The starting design is a 93-residue minibinder that lays a β-sheet and an adjoining loop against its target, an arylesterase from Bdellovibrionales. The target sequence shown may be one domain of the enzyme.

Target sequence: MDWKQFAFLLSLSCLVLSGFAKNAEKKTPVISEAKSILFLGDSLTAGYGVADGDSFVDLFKEKIKSNEKLKHLKVINGAVSGSTTASCSQRLKWQLKSKLNVVFIALGANDGLRGLPVKESKKNLEDCIKMAKKSKVEVLMAGMLLPKNYGEKYRKEFSQMYSELVKKYKVKFYPFLLKDVGGVSNLNQADGIHPNEKGHKIIFKNIYPFLEGSL

Starting binder sequence: MKKYRLNIFFFYEDKPDEHEEVIGENLEEALEKAKEVLKKHEGEEYKYISILASPVEEPFKKIPVVLQGPEILTEEKIEELLEKVKKKVEENE

The predicted pose of the binder on its target:
């Protein structure tokens, strides 16, 4: 395979043109041509409590194999269960040690569920977005909505955190990662907050057009 | 009567965050178990401590209570946090 691309260079009888080297010197076209996306999230993105292959990120990885535009996309799941927005910049910085084209930030759910100060969550996400943009990494972000028992003031502040960052930095935004799944008991595990495999299929179905259209 | 789950989150400026879960056969038992967890951290300077309460059989009814810092976690602060949890849970019953 690789050596046949050198036949592209002109003289087939002169395969040695140079670039023959083995290939050595041969390019590594997958790395130089392949784009990469980092999924930077929490237990929802990590697939906590579901088998390998059943998370919405795993379903995305499988689906793109049949998508001519996306089949070469390298998908990196860098999610860490239980994480808040506080870990965003450090985890992104680690991944920037390698080439990275797109980051999908799916953090804030744990901040909100735990009632943490929205101003700090917003600062953490803002710092993370700014780091990605400075490194020329495109930002996609998924948001969350909180249940009504969190109070109208806190819920409003929490949702405004996302909308303000999206507007300020022109981030491509998927408003509610748990759409059609949040609060639906047969789509979640016994803890009431982590989707089961059926919930992950619905998350994937809902978010795939956004991911496909953004990549 | 109802079993309760309390998730206790500890947030620090200078060390990793921590989490423990307790389950009680009723709210009072869950609060006593949470008190034992909090006592292990007495004397620490916390940034925030959050307790997320829910009935075991109604897991979507999450009730967060936050103790804001930075402050040293004292026995008085432990009692304050647990009393706030009790009050908030009872208001939602």
């Amino acid at each position: 395979m690789d050596w046949k691309q050198f036949a592209f260079l002109l003289s087939l009888s002169c395969l040695v043109l140079s670039g023959f080297a083995k290939n050595a010197e041969k390019k590594t076209p997958v790395i130089s041509e392949a784009k990469s996306i980092l999924f930077l999230g929490d237990s929802l993105t990590a697939g906590y409590g579901v088998a390998d292959g059943d998370s919405f990120v795993d379903l995305f990885k499988e689906k793109i194999k049949s998508n001519e535009k996306l089949k070469h996309l390298k998908v990196i799941n860098g999610a860490v269960s239980g994480s808040t927005t506080a870990s965003c910049s450090q985890r992104l910085k680690w991944q920037l040690k390698s080439k990275l084209n797109v980051v999908f930030i799916a953090l804030g759910a744990n901040d909100g569920l735990r009632g943490l100060p929205v101003k700090e969550s917003k600062k953490n996400l803002e710092d993370c977005i700014k780091m990605a943009k400075k490194s020329k990494v495109e930002v996609l972000m998924a948001g969350m909505l909180l249940p009504k028992n969190y109070g109208e003031k806190y819920r409003k502040e929490f949702s405004q955190m996302y909308s303000e960052l999206v507007k300020k930095y022109k981030v491509k935004f998927y408003p509610f990662l748990l759409k059609d799944v949040g609060g639906v008991s047969n789509l979640n595990q016994a803890d009431g907050i982590h989707p089961n495999e059926k919930g992950h299929k619905i998350i994937f179905k809902n978010i795939y057009p956004f991911l496909e259209g953004s990549l | 009567m109802k079993k309760y789950r309390l998730n206790i989150f500890f947030f620090y400026e200078d060390k990793p965050d921590e989490h423990e879960e307790v389950i009680g056969e009723n709210l009072e038992e869950a609060l006593e178990k949470a008190k034992e967890v909090l006592k292990k951290h007495e004397g620490e300077e916390y940034k925030y401590i959050s307790i997320l309460a829910s009935p075991v059989e109604e897991p979507f009814k999450k009730i967060p209570v936050v103790l804001q810092g930075p402050e040293i976690l004292t026995e008085e602060k432990i009692e304050e946090l647990l009393e706030k949890v009790k009050k908030k849970v009872e208001e939602n019953e």

All the structures described here, and every gain, loss or tie, come from computation rather than measurement.

On the binder's first strand, F9 rests against target R114 and F11 against target L116. On the third strand, K47 forms a salt bridge with target E120, while Y48 hydrogen-bonds to that glutamate and lies against both it and P117. Binder S50 hydrogen-bonds to the backbone of target R114, and binder L52 meets target L113.

In the binder's loop, P59 sits against target D191 and G192, and F60 covers target G183, S185, N188 and G192. The backbone of binder K62 hydrogen-bonds to target N149, and the residue also leans on Y150. On the fourth strand, P64 meets target Y150 and V66 meets target G115. Each mutant is made from, and compared with, the best design so far, called the template.

The first mutant combines K47→E, F60→H and I63→V, and it comes out far behind in the prediction. It has no reliable placement on the target, so its new contacts cannot be read. Glutamate at 47 would replace the salt bridge to target E120 with a pairing of like charges, and histidine offers a smaller, more polar ring than F60. Binder I63 only grazes target N149. The charge reversal is a plausible cause, but the three changes cannot be separated.

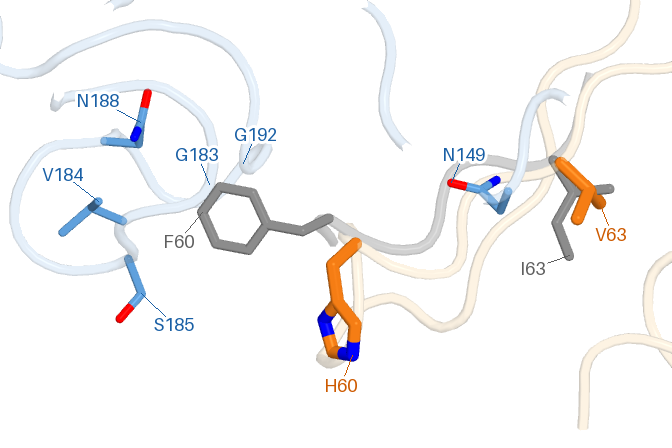
F60→H and I63→V near target N149, G183, S185, N188 and G192, with the mutant laid onto the template's pose, old side chains in gray, new ones in orange and target residues in blue. Here and below, any dashes link polar atoms that lie close in one sampled model; the text goes by what most predictions agree on, which may be fewer bonds.

With F11→Y, Y48→R and P59→Q, the modelled interface deteriorates sharply, and the binder's position is again uncertain. Tyrosine keeps a ring for target L116, but arginine removes the ring that lies on target P117. Glutamine gives up the proline beside target D191 and G192, which may also loosen the binder's loop.

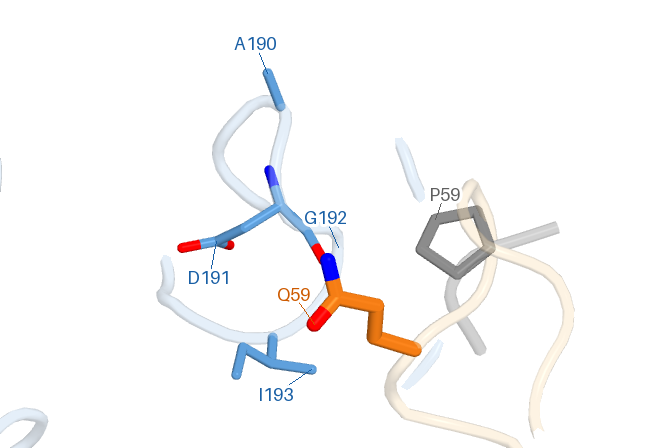
P59→Q beside target A190, D191, G192 and I193.

The single change V66→L comes out ahead in the prediction. On the fourth strand, valine lies against target G115, whereas leucine, one carbon longer, packs against P117. A proline ring offers more nonpolar surface than a glycine, which probably explains the gain. L66 enters the template.

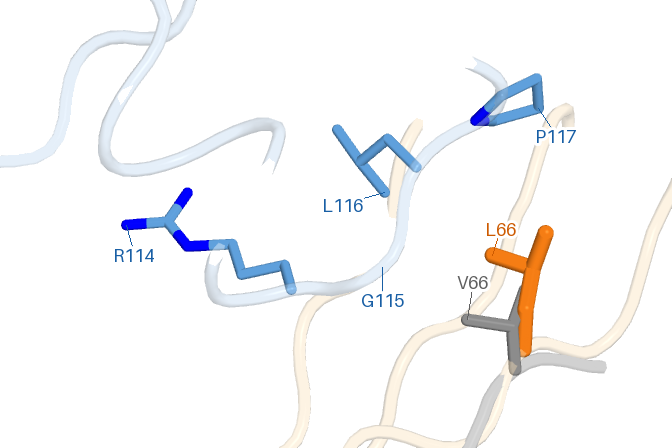
V66→L beside target R114, G115, L116 and P117.

Pairing F60→E with Q68→I puts the next mutant well behind, with no dependable binding arrangement in the prediction. Glutamate replaces the loop's aromatic ring with a negative charge, on a stretch of target that includes the acidic D191. Binder Q68, on the fourth strand, has only a glancing contact with target P117. Losing the ring seems the likelier problem, though neither change is tested alone.

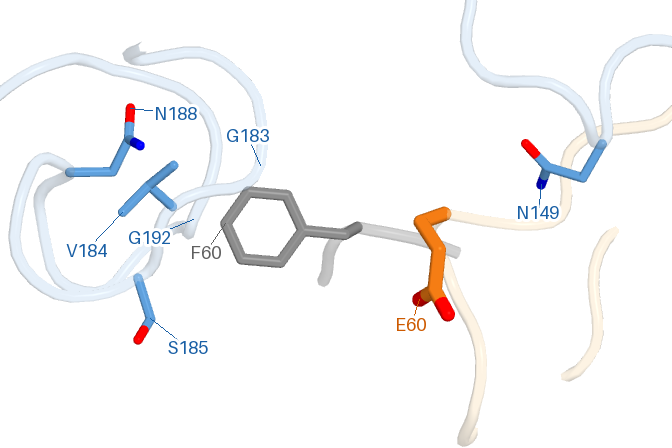
F60→E near target G183, V184, S185, N188 and G192.

F60→K, K62→M and L66→F together make the modelled interface much worse, and no convincing pose emerges. Lysine, like glutamate, puts a charge where F60 covers small target residues. Methionine at 62 could in principle keep the backbone hydrogen bond to target N149, but it alters the side chain next to Y150. Phenylalanine may be too bulky for leucine's place against target P117.

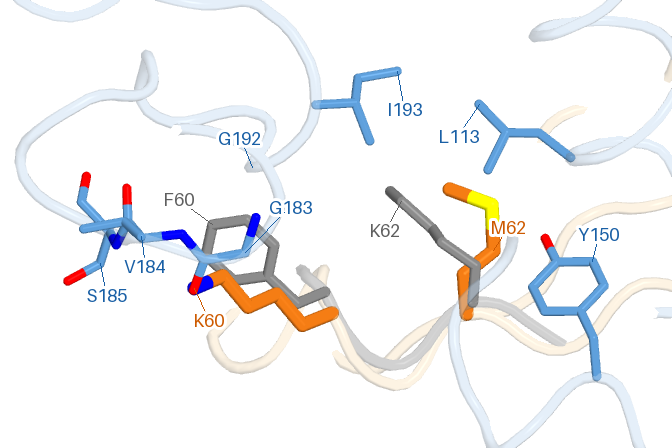
F60→K and K62→M near target Y150, G183, S185, G192 and I193, with the mutant laid onto the template's pose.

A mutant carrying F9→Y, L52→M and F60→Y also falls far behind in the prediction, without a settled position on the target. It adds hydroxyls to the rings that meet target R114 and the region around G192, and it swaps a leucine that now just brushes target L113 and Y150 for a more flexible side chain. The changes are conservative, and the template's contacts do not explain so large a loss.

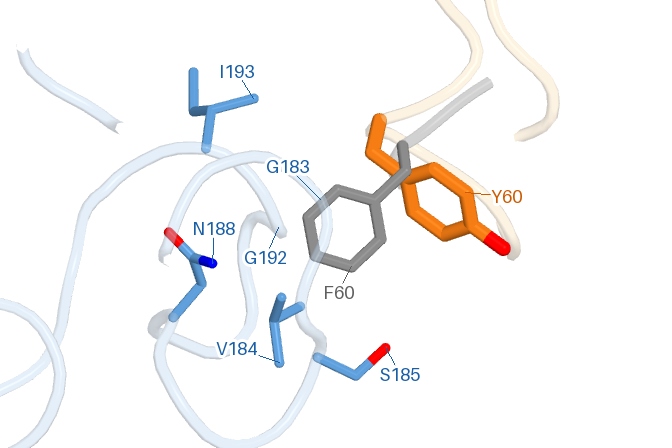
F60→Y near target G183, S185, N188, G192 and I193.

When F11→W is combined with L66→M, the modelled interface deteriorates severely and the pose becomes unreliable. Both positions pack on neighbouring target residues, L116 and P117 respectively. Tryptophan may crowd the first, or unbranched methionine may fit the second less snugly than leucine.

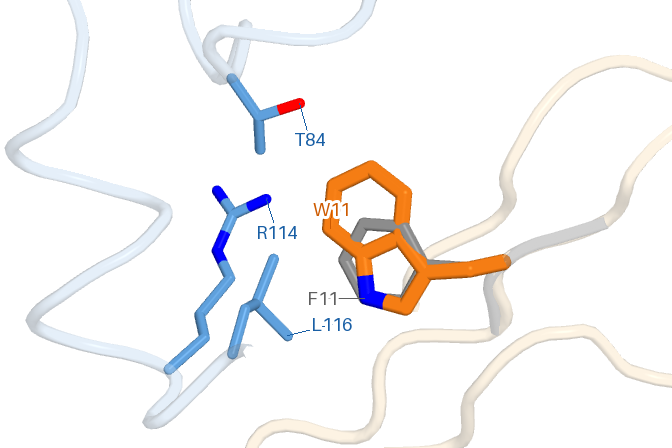
F11→W near target T84, R114 and L116, with the mutant laid onto the template's pose.

With F11→Y, E45→I and Q68→R, the modelled interface improves. Y11 keeps phenylalanine's packing on target L116 and adds a hydrogen bond to target R114. Position 45, on the third strand, has no lasting target contact before or after, and R68 skims target P117 much as glutamine does. Meanwhile, binder P59 loses its contact with target G192, and F60 loses its contact with S185.

The new hydrogen bond is the most visible explanation, but the gain belongs to the set. F11→Y also appears in the earlier mutant with Y48→R and P59→Q, which suggests that those companions account for that loss. Y11, I45 and R68 are all carried forward.

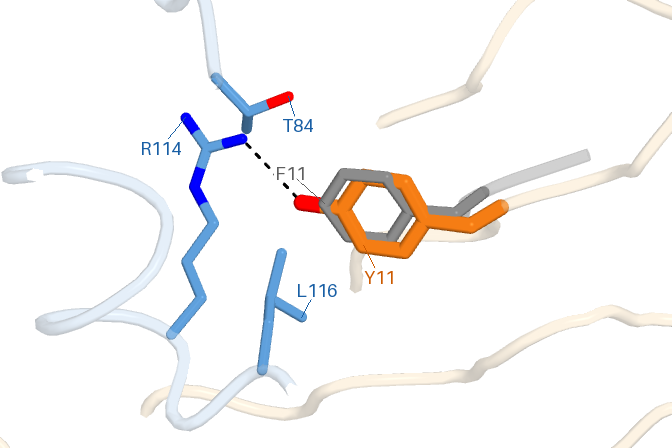
F11→Y beside target T84, R114 and L116.

Y4→W leaves the prediction about level. This first-strand position makes no sustained contact with the target as either residue, so the larger ring appears to have nothing to add. The template keeps Y4.

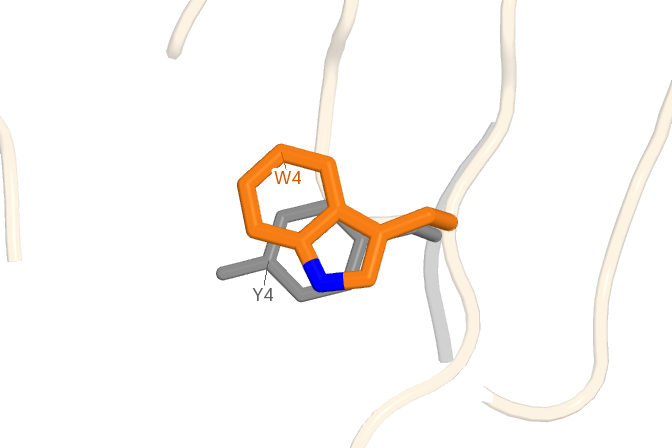
Y4→W, with no target residue close enough to be drawn.

The combination of Y11→L, Y48→I and K62→R comes out a long way behind, and the prediction gives no trustworthy pose. Leucine cannot make the hydrogen bond from Y11 to target R114, and isoleucine removes the flat ring that covers target P117 and E120. Arginine keeps the charge at 62 but brings a broader tip to a residue now lying against target Y150 and I193. Losing both aromatic rings is a reasonable, though unproven, explanation.

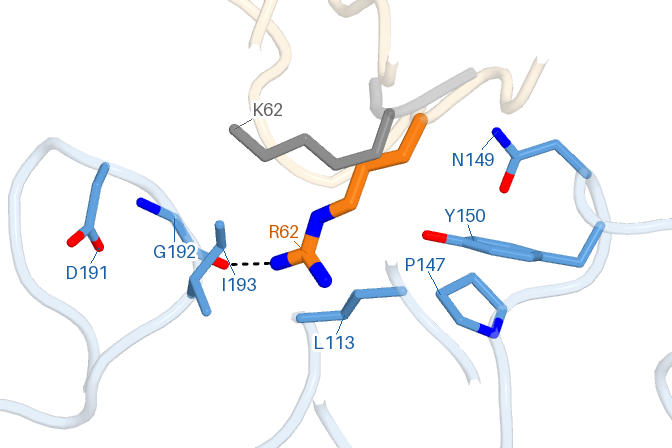
K62→R near target N149, Y150, D191, G192 and I193.

Y48→F together with F60→W comes out ahead in the prediction. F48 packs on target P117 and E120 just as tyrosine does, which suggests that the ring matters more than the hydroxyl. In the loop, F60 by now rests only on target G192, and tryptophan exchanges that for light contact along A190, D191, G192 and I193. These contacts do not reveal which change brings the gain. Both join the template.

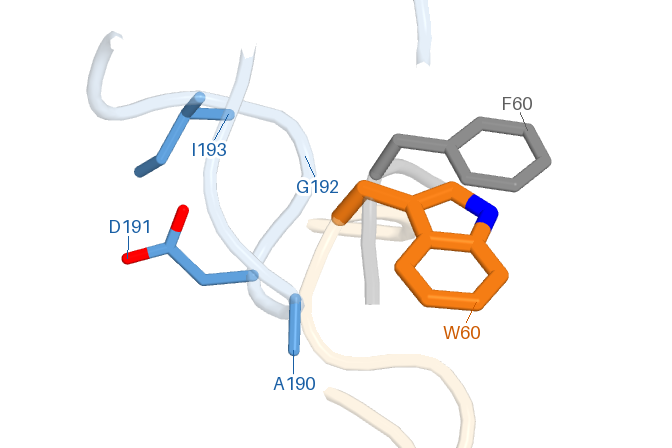
F60→W beside target A190, D191, G192 and I193.

P55→A makes no appreciable difference to the modelled interface. Neither proline nor alanine at this third-strand position holds a contact with the target, and P55 stays.

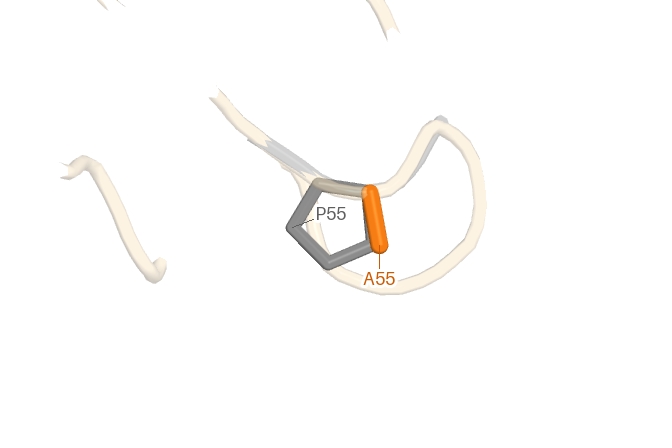
P55→A, with the template binder laid onto the new pose and no target residue close enough to be drawn.

The prediction is also essentially unchanged by E79→D. The change shortens an acidic side chain on the binder's second helix, where neither version engages the target. The template retains E79.

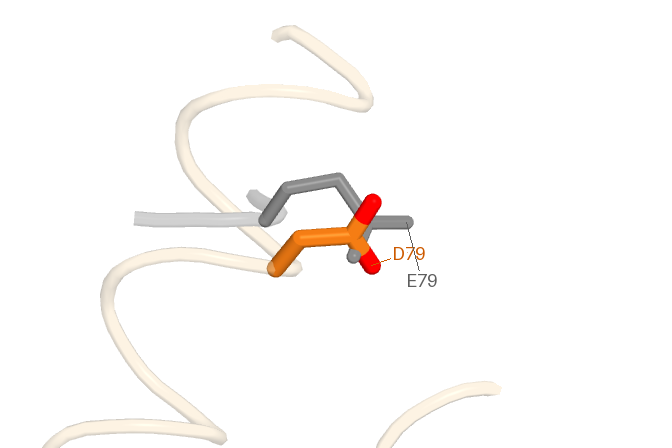
E79→D, with no target residue near enough to show.

E18→I roughly ties with the template. A nonpolar residue replaces a charged one on the second strand, but neither finds a steady partner on the target, so the change is not kept.

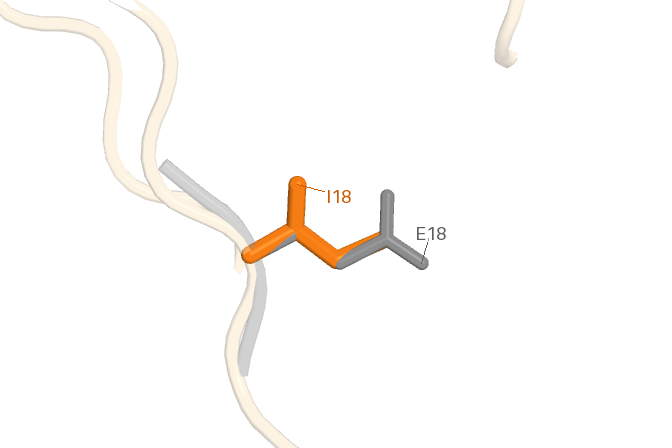
E18→I, with no target residue within drawing range.

R68→W comes out far behind in the prediction. In the current template, arginine packs against target P117, and tryptophan does so too, so the contacts alone do not explain the drop. A bulky, rigid ring may suit this spot less well than a flexible, polar chain. Because the change is made alone, the loss can be assigned to it, and R68 remains.

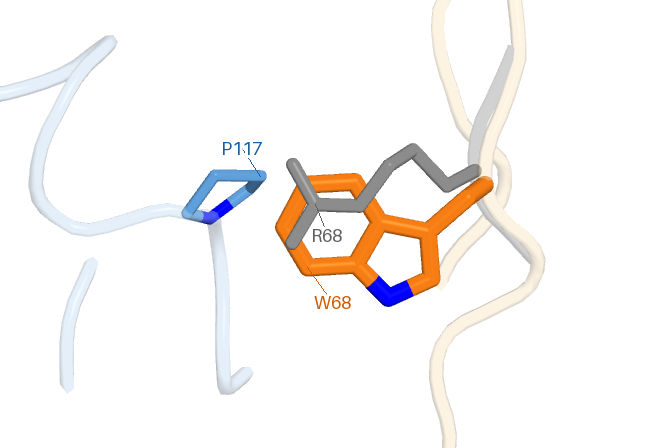
R68→W beside target P117.

The best design overall is therefore the template carrying F11→Y, E45→I, Y48→F, F60→W, V66→L and Q68→R. It comes out far ahead of the starting design in the prediction, and its interface is modelled with confidence.

Final binder sequence: MKKYRLNIFFYYEDKPDEHEEVIGENLEEALEKAKEVLKKHEGEIYKFISILASPVEEPWKKIPVLLRGPEILTEEKIEELLEKVKKKVEENE

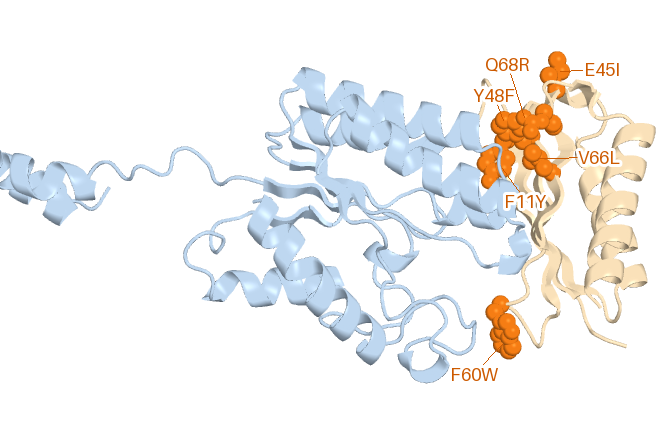
The whole final complex, with the target in pale blue, the binder in pale orange and the side chains that differ from the start as orange spheres.

For this target, the predictions favor a sheet that covers the stretch from R114 to E120. Target P117 is met by an aromatic ring at binder position 48, leucine at 66 and arginine at 68, with leucine the only gain traced to a single change. Target R114 takes packing from F9 and P64, a hydrogen bond to its backbone from S50, and another hydrogen bond from Y11, whose ring also covers L116. Target E120 pairs with the positive charge of K47.

Around this centre, the favored design keeps P64 against target G115 and Y150, the K62 backbone bonded to N149, and P59 against D191. Position 60 fares best with phenylalanine or tryptophan, although W60 is not among the firm contacts of the final model.

The clearest thing to avoid is tryptophan at 68. The predictions also disfavor mutants with a negative charge at 47, a nonaromatic residue at 48, leucine or tryptophan at 11, phenylalanine or methionine at 66, a charged or more polar residue at 60, or a replacement for P59 or K62, though each of these is seen only alongside other changes. Single changes at positions without target contacts offer no predicted advantage.